The target is a peptidylprolyl isomerase from Dictyostelium.

Target sequence: MIGIVSKLIRQGTGKQALKGNLVTVHYTGKLDNNEGKKFDSSRDRSTPFSFVLGNSQVIKGWDEGVLNKKEGDLIELTIPPEFGYGNRAIGPIPAGSTLFFEVELLKVDQK

Starting nanobody (VHH), numbered sequentially along the chain: QVQLVESGGGLVRTGGSLRLSCAASGSINHGYVLKWYRQAPGLQREWIATIDWFGDAEYASSVEGRFTGSRENEETVYLYLNNLEPEDTAVYYCEVFLLLRDRSYWGQGTQVTVSS

Predicted structure:
Amino acid sequence: MIGIVSKLIRQGTGKQALKGNLVTVHYTGKLDNNEGKKFDSSRDRSTPFSFVLGNSQVIKGWDEGVLNKKEGDLIELTIPPEFGYGNRAIGPIPAGSTLFFEVELLKVDQK
Amino acid sequence: QVQLVESGGGLVRTGGSLRLSCAASGSINHGYVLKWYRQAPGLQREWIATIDWFGDAEYASSVEGRFTGSRENEETVYLYLNNLEPEDTAVYYCEVFLLLRDRSYWGQGTQVTVSS
Repeated sequence: MIGIVSKLIRQGTGKQALKGNLVTVHYTGKLDNNEGKKFDSSRDRSTPFSFVLGNSQVIKGWDEGVLNKKEGDLIELTIPPEFGYGNRAIGPIPAGSTLFFEVELLKVDQK
Repeated sequence: QVQLVESGGGLVRTGGSLRLSCAASGSINHGYVLKWYRQAPGLQREWIATIDWFGDAEYASSVEGRFTGSRENEETVYLYLNNLEPEDTAVYYCEVFLLLRDRSYWGQGTQVTVSS
């Protein structure tokens, strides 16, 4: 089983994100890798995205990829299909796609 | 939390046109894909169109060339129904799939009736 690949681009100094915390991020999603076609970005809307970590409120690769990261981190996640949408085609995302995300962890709040 | 309302249905004669809308009543602040379906009496629900986050659309062969989807804004998507035929009579539904949340929400549907 191949899992997600996480790369720390910039290290933050804030609270560590744990299961059950409400986390707020900016993100950009692309197909395959950082050179791929963008399919979504919170930065295009200037509105951060929030979710409760580890609660299946987001795709599996995000729950796993954001866990234990710190407020202020900028990370890159490469998410294989099993941790994304699997063999489903979802709008601009072909079936069996590997997903790339740049994620900036803006805030960690206990819930 | 997200509620969808379809509107724009009605009675129209063969060859006529209608504009359906799907409006979200709630905060959607992340990427989504909107799909249109229809269900005629006694038949299974049929996918007819997908409008992605960027406004690009795909259509079922049964409606391609006659129906056009477009995004009005982040909360509202339209489906233009042209050259309607009696076989297009159905309840039309929108589904919003929230990409990151991997979750769908459905509207209640709007009736389209095409008379001879």

All structures and binding effects described here are computed predictions, not measurements.

## Mutant 1: H30D + L100F + R103K

In the starting binder, H30 in CDR1 rests on target F49, and R103 in CDR3 only grazes target S56. L100, also in CDR3, sits among target Y27, F49, W62 and F101, with a main-chain hydrogen bond to target I59.

The mutant comes out far behind in the prediction, so the starting design remains the parent. No reliable complex is modelled. Phenylalanine may be too bulky for the aromatic pocket, but its effect is not isolated.

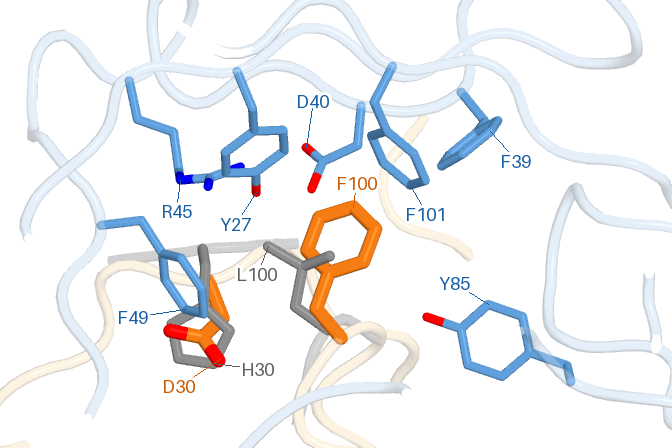
L100F and H30D near target Y27, F49 and F101, with old side chains in gray, new ones in orange and target residues in blue. Each close-up shows one of several predicted models, with close polar atoms joined by dashes; the text goes by what most predictions agree on, which may be fewer bonds.

## Mutant 2: H30Y + R101M

Binder H30 and R101 both lie against target F49, and R101 also hydrogen-bonds to the backbone of target S50.

Predicted binding is essentially unchanged, and the parent stays. Y30 keeps the ring contact, M101 only brushes the target, and binder G31 loses its hydrogen bond to target D40. The arginine's contacts seem dispensable here, unless the tyrosine compensates.

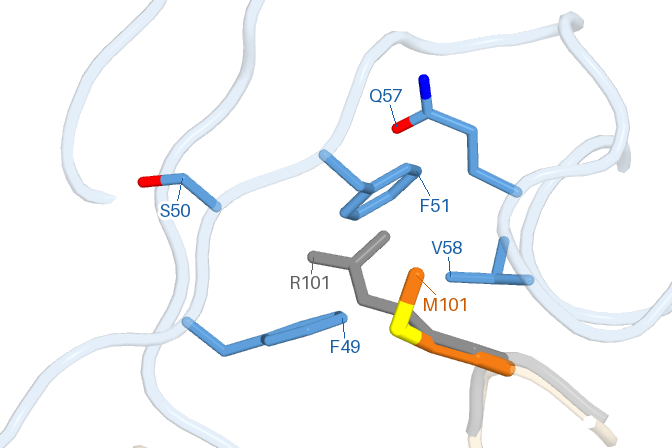
R101M beside target F49, S50, Q57 and V58.

## Mutant 3: G31R + F97M

G31 in CDR1 bonds through its backbone to target D40, while F97 in CDR3 leans on target Y85 and I90.

The prediction puts this pair level with the parent, and neither replacement is kept. R31 forms a salt bridge with target D40 but approaches the positive target R45, and M97 retains only the I90 contact. Gains and costs may be cancelling.

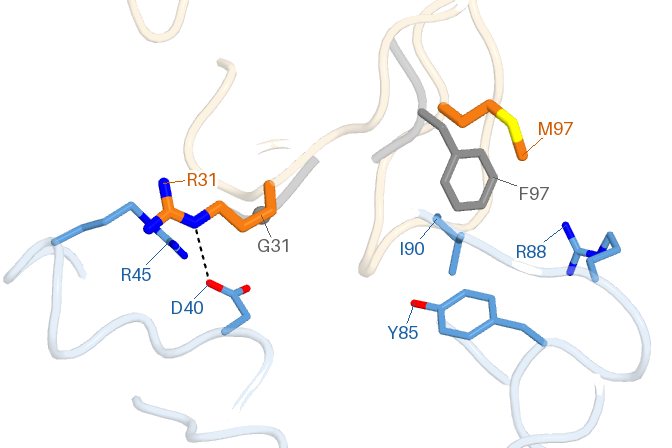
G31R and F97M with target D40, R45, Y85 and I90.

## Mutant 4: N29D + D52E

N29 in CDR1 touches target T47 and makes a backbone hydrogen bond to target R45. D52 in CDR2 sits against target P92.

Together the replacements are predicted to improve binding, and this becomes the parent. D29 now lies on target F49, E52 stays on P92, and binder F54 gains contact with target D40. Negative charge in the region of target R45 might help, but no salt bridge appears, and the contacts do not clearly explain the gain.

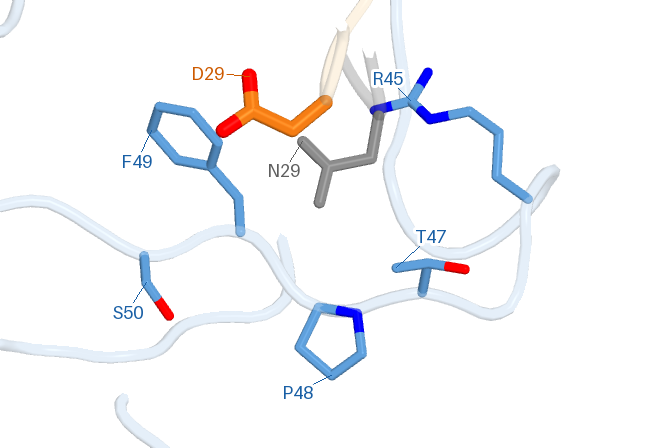
N29D alongside target R45, T47 and F49.

## Mutant 5: G31P + R101V

The parent uses the G31 backbone to bond to target D40, and R101 to reach target F49 and S50.

A large impairment of binding is predicted, with no dependable placement of the nanobody. Proline lacks an amide hydrogen and restricts the backbone, so it could disrupt CDR1. The short, branched valine may also contribute.

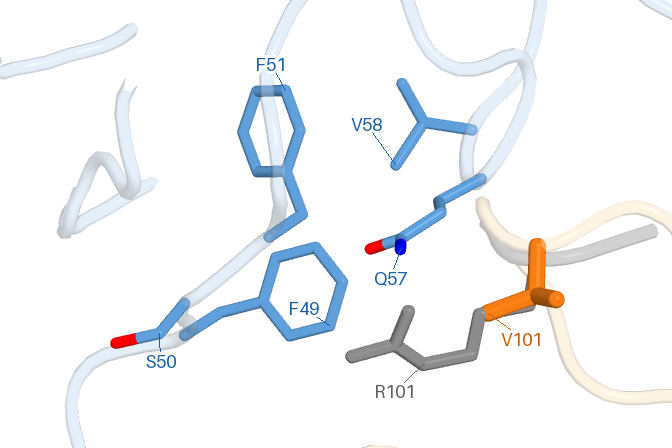
R101V near target F49, S50 and Q57.

## Mutant 6: G31S + V33I + F97S

Binder G31 bonds to target D40, nearby V33 touches target G91, and F97 covers target Y85 and I90.

This combination falls far behind the parent in the prediction. S31 hydrogen-bonds to D40 and I33 still meets G91, but S97 hardly reaches I90 and leaves Y85. Since the CDR1 contacts survive, losing the large hydrophobic side chain at 97 is the likeliest cause.

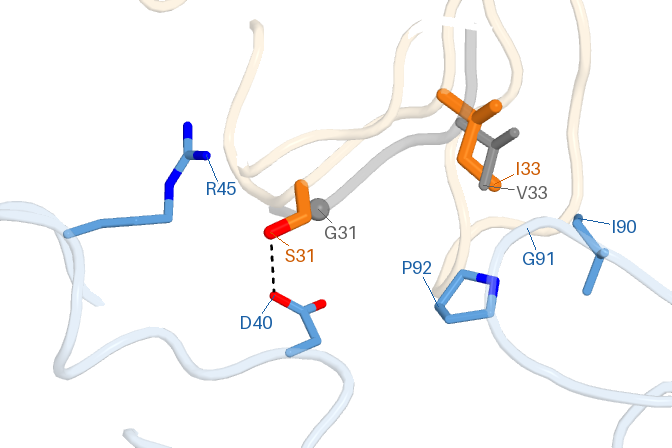
G31S and V33I with target D40, I90 and G91.

## Mutant 7: F97Y + L100T

Both replacements affect hydrophobic CDR3 contacts: F97 with target Y85 and I90, and L100 with the target's aromatic pocket.

They are predicted to impair binding severely, and no trustworthy complex emerges. Threonine would probably underfill the pocket and bury a hydroxyl there, which is costly without a hydrogen-bond partner. The tyrosine may carry its own penalty.

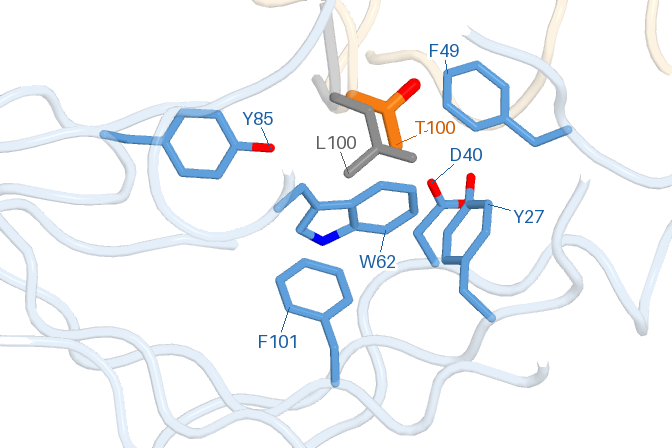
L100T among target Y27, F49, W62 and F101.

## Mutant 8: F54L + L100F + D102F

F54 in CDR2 lies along target K38, F39 and D40, and L100 fills the pocket. D102 in CDR3 touches target Y85 and forms a salt bridge with target R88.

In the prediction, the mutant ends up far behind, and its binding geometry is unresolved. Pocket crowding is again plausible, and phenylalanine at 102 cannot keep the charge pair.

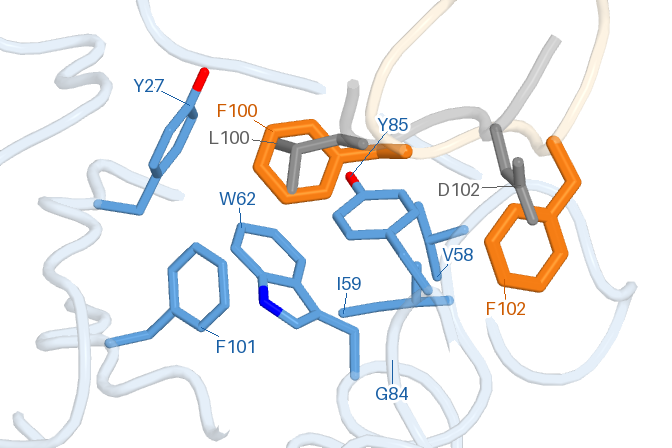
L100F and D102F with target Y27, I59, W62 and Y85.

## Mutant 9: H30Y + F97Y

Binder H30 contacts target F49, while F97 contacts target Y85 and I90.

The double tyrosine mutant comes out behind in the prediction. Y30 holds on to F49, whereas Y97 keeps I90 but loses Y85. Because H30Y was tolerated in mutant 2, suspicion falls on the added hydroxyl at 97. The missing Y85 contact is probably not the whole reason, since mutant 3 loses it too without a net cost.

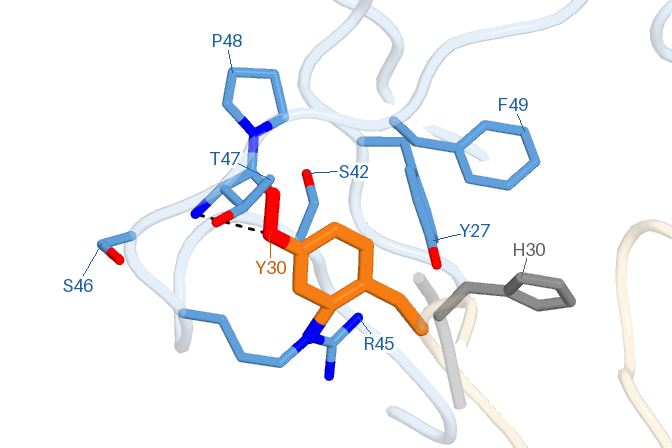
H30Y next to target R45, T47 and F49.

## Mutant 10: G31I + L99I + D102Y

Binder G31 and CDR3 residue L99 make backbone hydrogen bonds to target D40 and Y85, respectively. D102 pairs with target R88.

The set is predicted to impair binding greatly, and the modelled complex is too uncertain to read. Losing the salt bridge is one candidate explanation, and strain from β-branched residues at both backbone contacts is another.

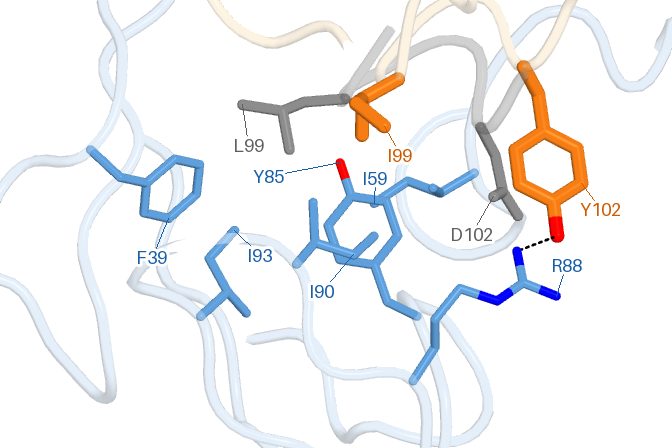
L99I and D102Y near target F39, Y85, R88 and I90.

## Mutant 11: L99H + D102S

Binder L99 and D102 both engage target Y85, with D102 also offering its charge to target R88.

The prediction leaves this mutant far behind, without a settled binding mode. Serine removes the charge and histidine puts a polar ring near hydrophobic target residues, so either could unsettle CDR3.

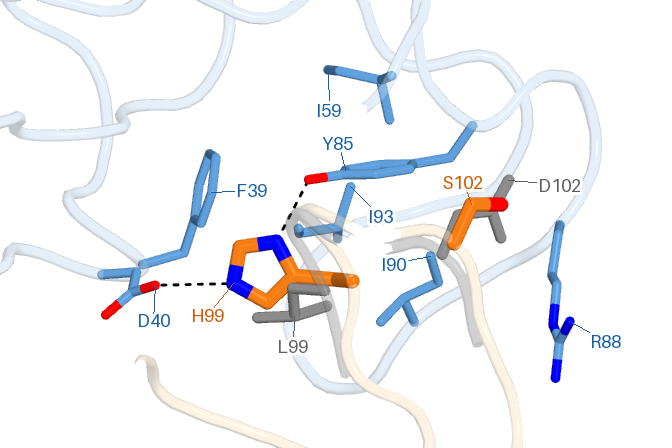
L99H and D102S beside target F39, Y85 and R88.

## Mutant 12: D29S + G31S

In the parent, still mutant 4, D29 rests on target F49 and G31 bonds to target D40.

The serines are predicted to impair binding. S29 trades the F49 contact for a backbone hydrogen bond to target R45, and S31 bonds to both D40 and R45. Extra hydrogen bonds need not pay off, and giving up the aspartate may outweigh them.

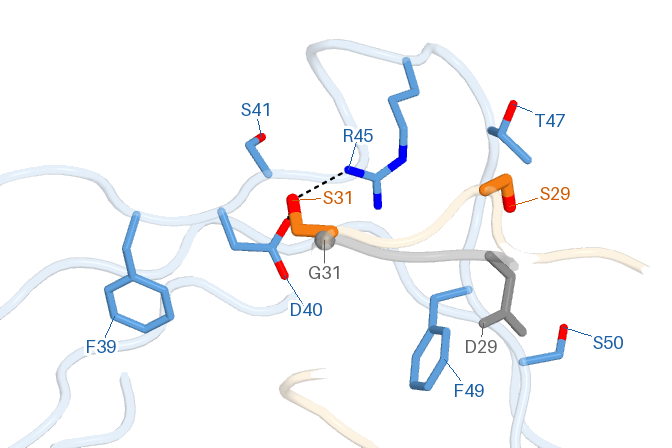
G31S and D29S with target D40, R45 and F49.

## Mutant 13: F97R + L99F

Binder F97 sits on target Y85 and I90, and the L99 backbone bonds to that same tyrosine.

Predicted binding is heavily impaired, and no convincing complex forms in the model. Arginine would bring positive charge to a hydrophobic patch near target R88, while a ring at 99 might not fit.

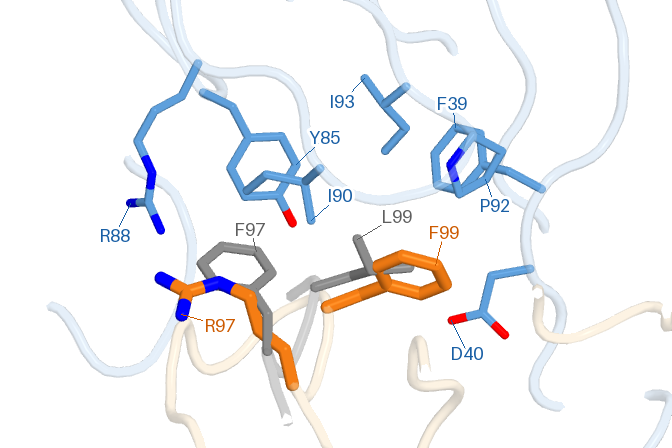
L99F and F97R near target Y85, R88 and I90.

## Mutant 14: D29R + F97I + D102N

Binder D29 touches target F49, F97 meets target Y85 and I90, and D102 forms the salt bridge to target R88.

This mutant lands far behind in the prediction, with no contacts that can be assigned reliably. Removing two acids and adding an arginine plausibly suits a surface bearing target R45 and R88 poorly, although the lost ring at 97 could matter as much.

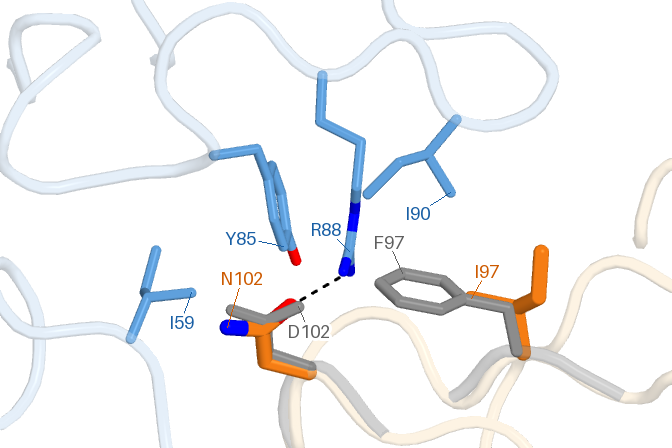
D102N and F97I with target Y85, R88 and I90.

## Mutant 15: D29N + G31S + F54E

The parent has D29 on target F49, G31 bonded to target D40, and F54 along target K38 to D40.

The mutant comes out behind in the prediction. N29 returns to its original contacts with target R45 and T47, S31 bonds to D40, and E54 finds no lasting partner. As in mutant 12, the loss of D29 may be responsible, though both mutants also carry G31S.

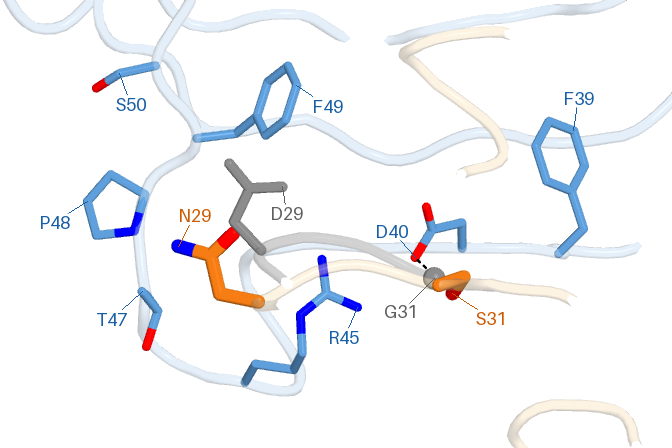
G31S and D29N alongside target D40, R45, T47 and F49.

## Mutant 16: L99V + L100I

Binder L99 bonds to target Y85, and L100 occupies the aromatic pocket while bonding to target I59.

These conservative replacements are predicted to impair binding. Both backbone hydrogen bonds persist, V99 lies against target F39 and Y85, and I100 adds target V58, while binder framework residue E74 loses touch with target R45. The contacts offer no clear explanation, but β-branching may fit this loop less comfortably than leucine does.

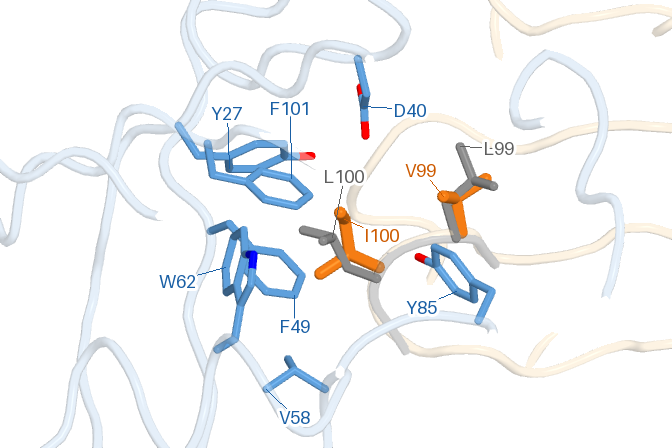
L100I and L99V among target Y27, F49, V58, W62 and Y85.

## Mutant 17: G31S + V33I + F54D

Binder G31 bonds to target D40, V33 touches target G91, and F54 covers target K38, F39 and D40.

This mutant comes out ahead in the prediction and becomes the parent. S31 hydrogen-bonds to D40, I33 shifts to target I90, and D54 has no persistent contact. Binder H30 moves from target F49 to a hydrogen bond with target R45, and E52 moves from target P92 to G91.

Mutant 6 shares G31S + V33I, so the gap between them reflects keeping F97, adding D54, or both. An acid near target K37 and K38 could be favorable, although E54 does not rescue mutant 15.

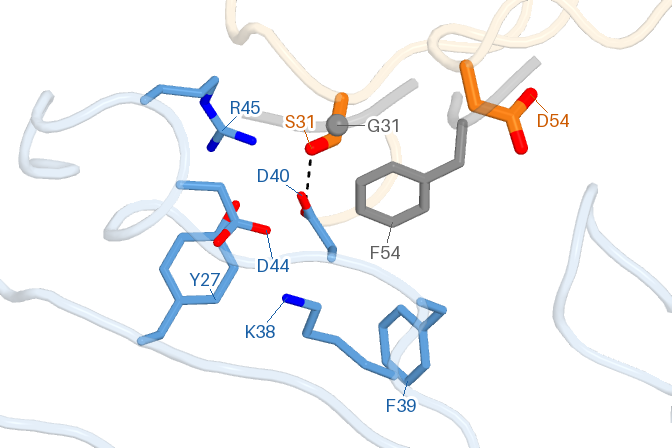
G31S and F54D with target K38, F39, D40 and R45.

## Mutant 18: H30T + E52D

In the new parent, H30 lies against target R45 and hydrogen-bonds to it. E52, which here reverts to the starting aspartate, touches target G91.

The pair is predicted to improve binding and is kept. T30 hydrogen-bonds to target D40, and D52 returns to target P92. Binder S31 adds bonds to D40 and the target F39 backbone, and the D29 backbone bonds to target R45, while binder I33, W53 and L99 each lose some packing. The smaller threonine may let CDR1 settle into a polar network, though the reversion could share the credit.

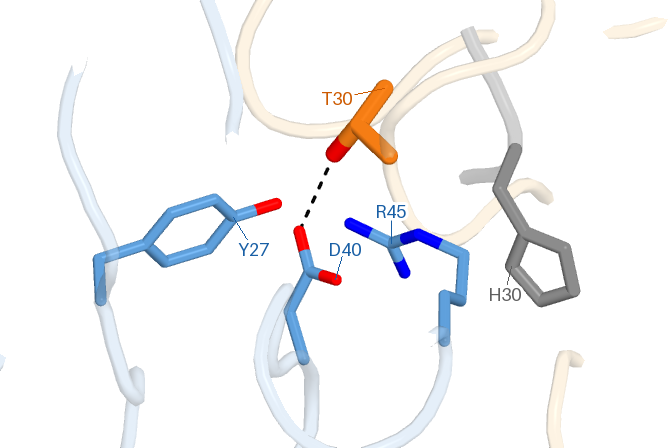
H30T beside target Y27, D40 and R45.

## What this target wants

Mutant 18 is the best design overall and comes out far ahead of the start in the prediction. Its net replacements are N29D + H30T + G31S + V33I + F54D.

Final sequence: QVQLVESGGGLVRTGGSLRLSCAASGSIDTSYILKWYRQAPGLQREWIATIDWDGDAEYASSVEGRFTGSRENEETVYLYLNNLEPEDTAVYYCEVFLLLRDRSYWGQGTQVTVSS

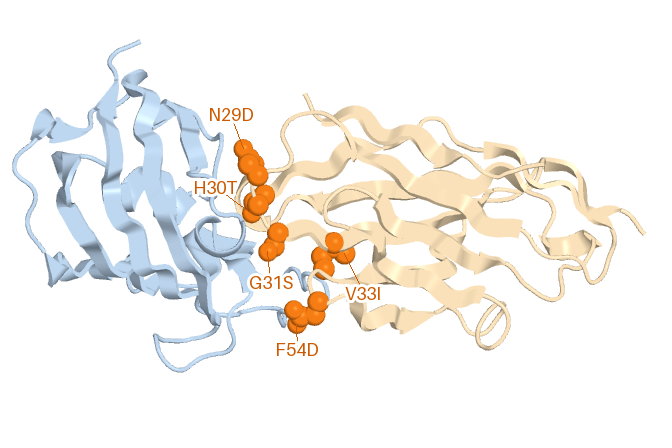
The whole final complex, with the target in pale blue, the binder in pale orange and side chains that differ from the start as orange spheres.

The predictions favor leaving the CDR3 core intact: leucine at 100 for the aromatic pocket, leucine at 99 against target F39 and I90, phenylalanine at 97 on target Y85 and I90, and aspartate at 102 opposite target R88. Methionine appears tolerable at 97 or 101, without a net gain in the combinations tried.

Around that core, they favor small polar and acidic side chains. In CDR1, that means aspartate at 29, with threonine and serine at 30 and 31 bonding to target D40. In the final model's CDR2, D52 touches target P92, W53 lies on target F39, P92 and I93, and D54 forms a salt bridge with target K37.

Every replacement is tested in combination, so individual preferences remain inferences. With that limit, the predictions argue against aromatic, polar or β-branched substitutes at 99 and 100, polar or charged groups at 97, proline or isoleucine at 31, and removing the acid at 29 or 102.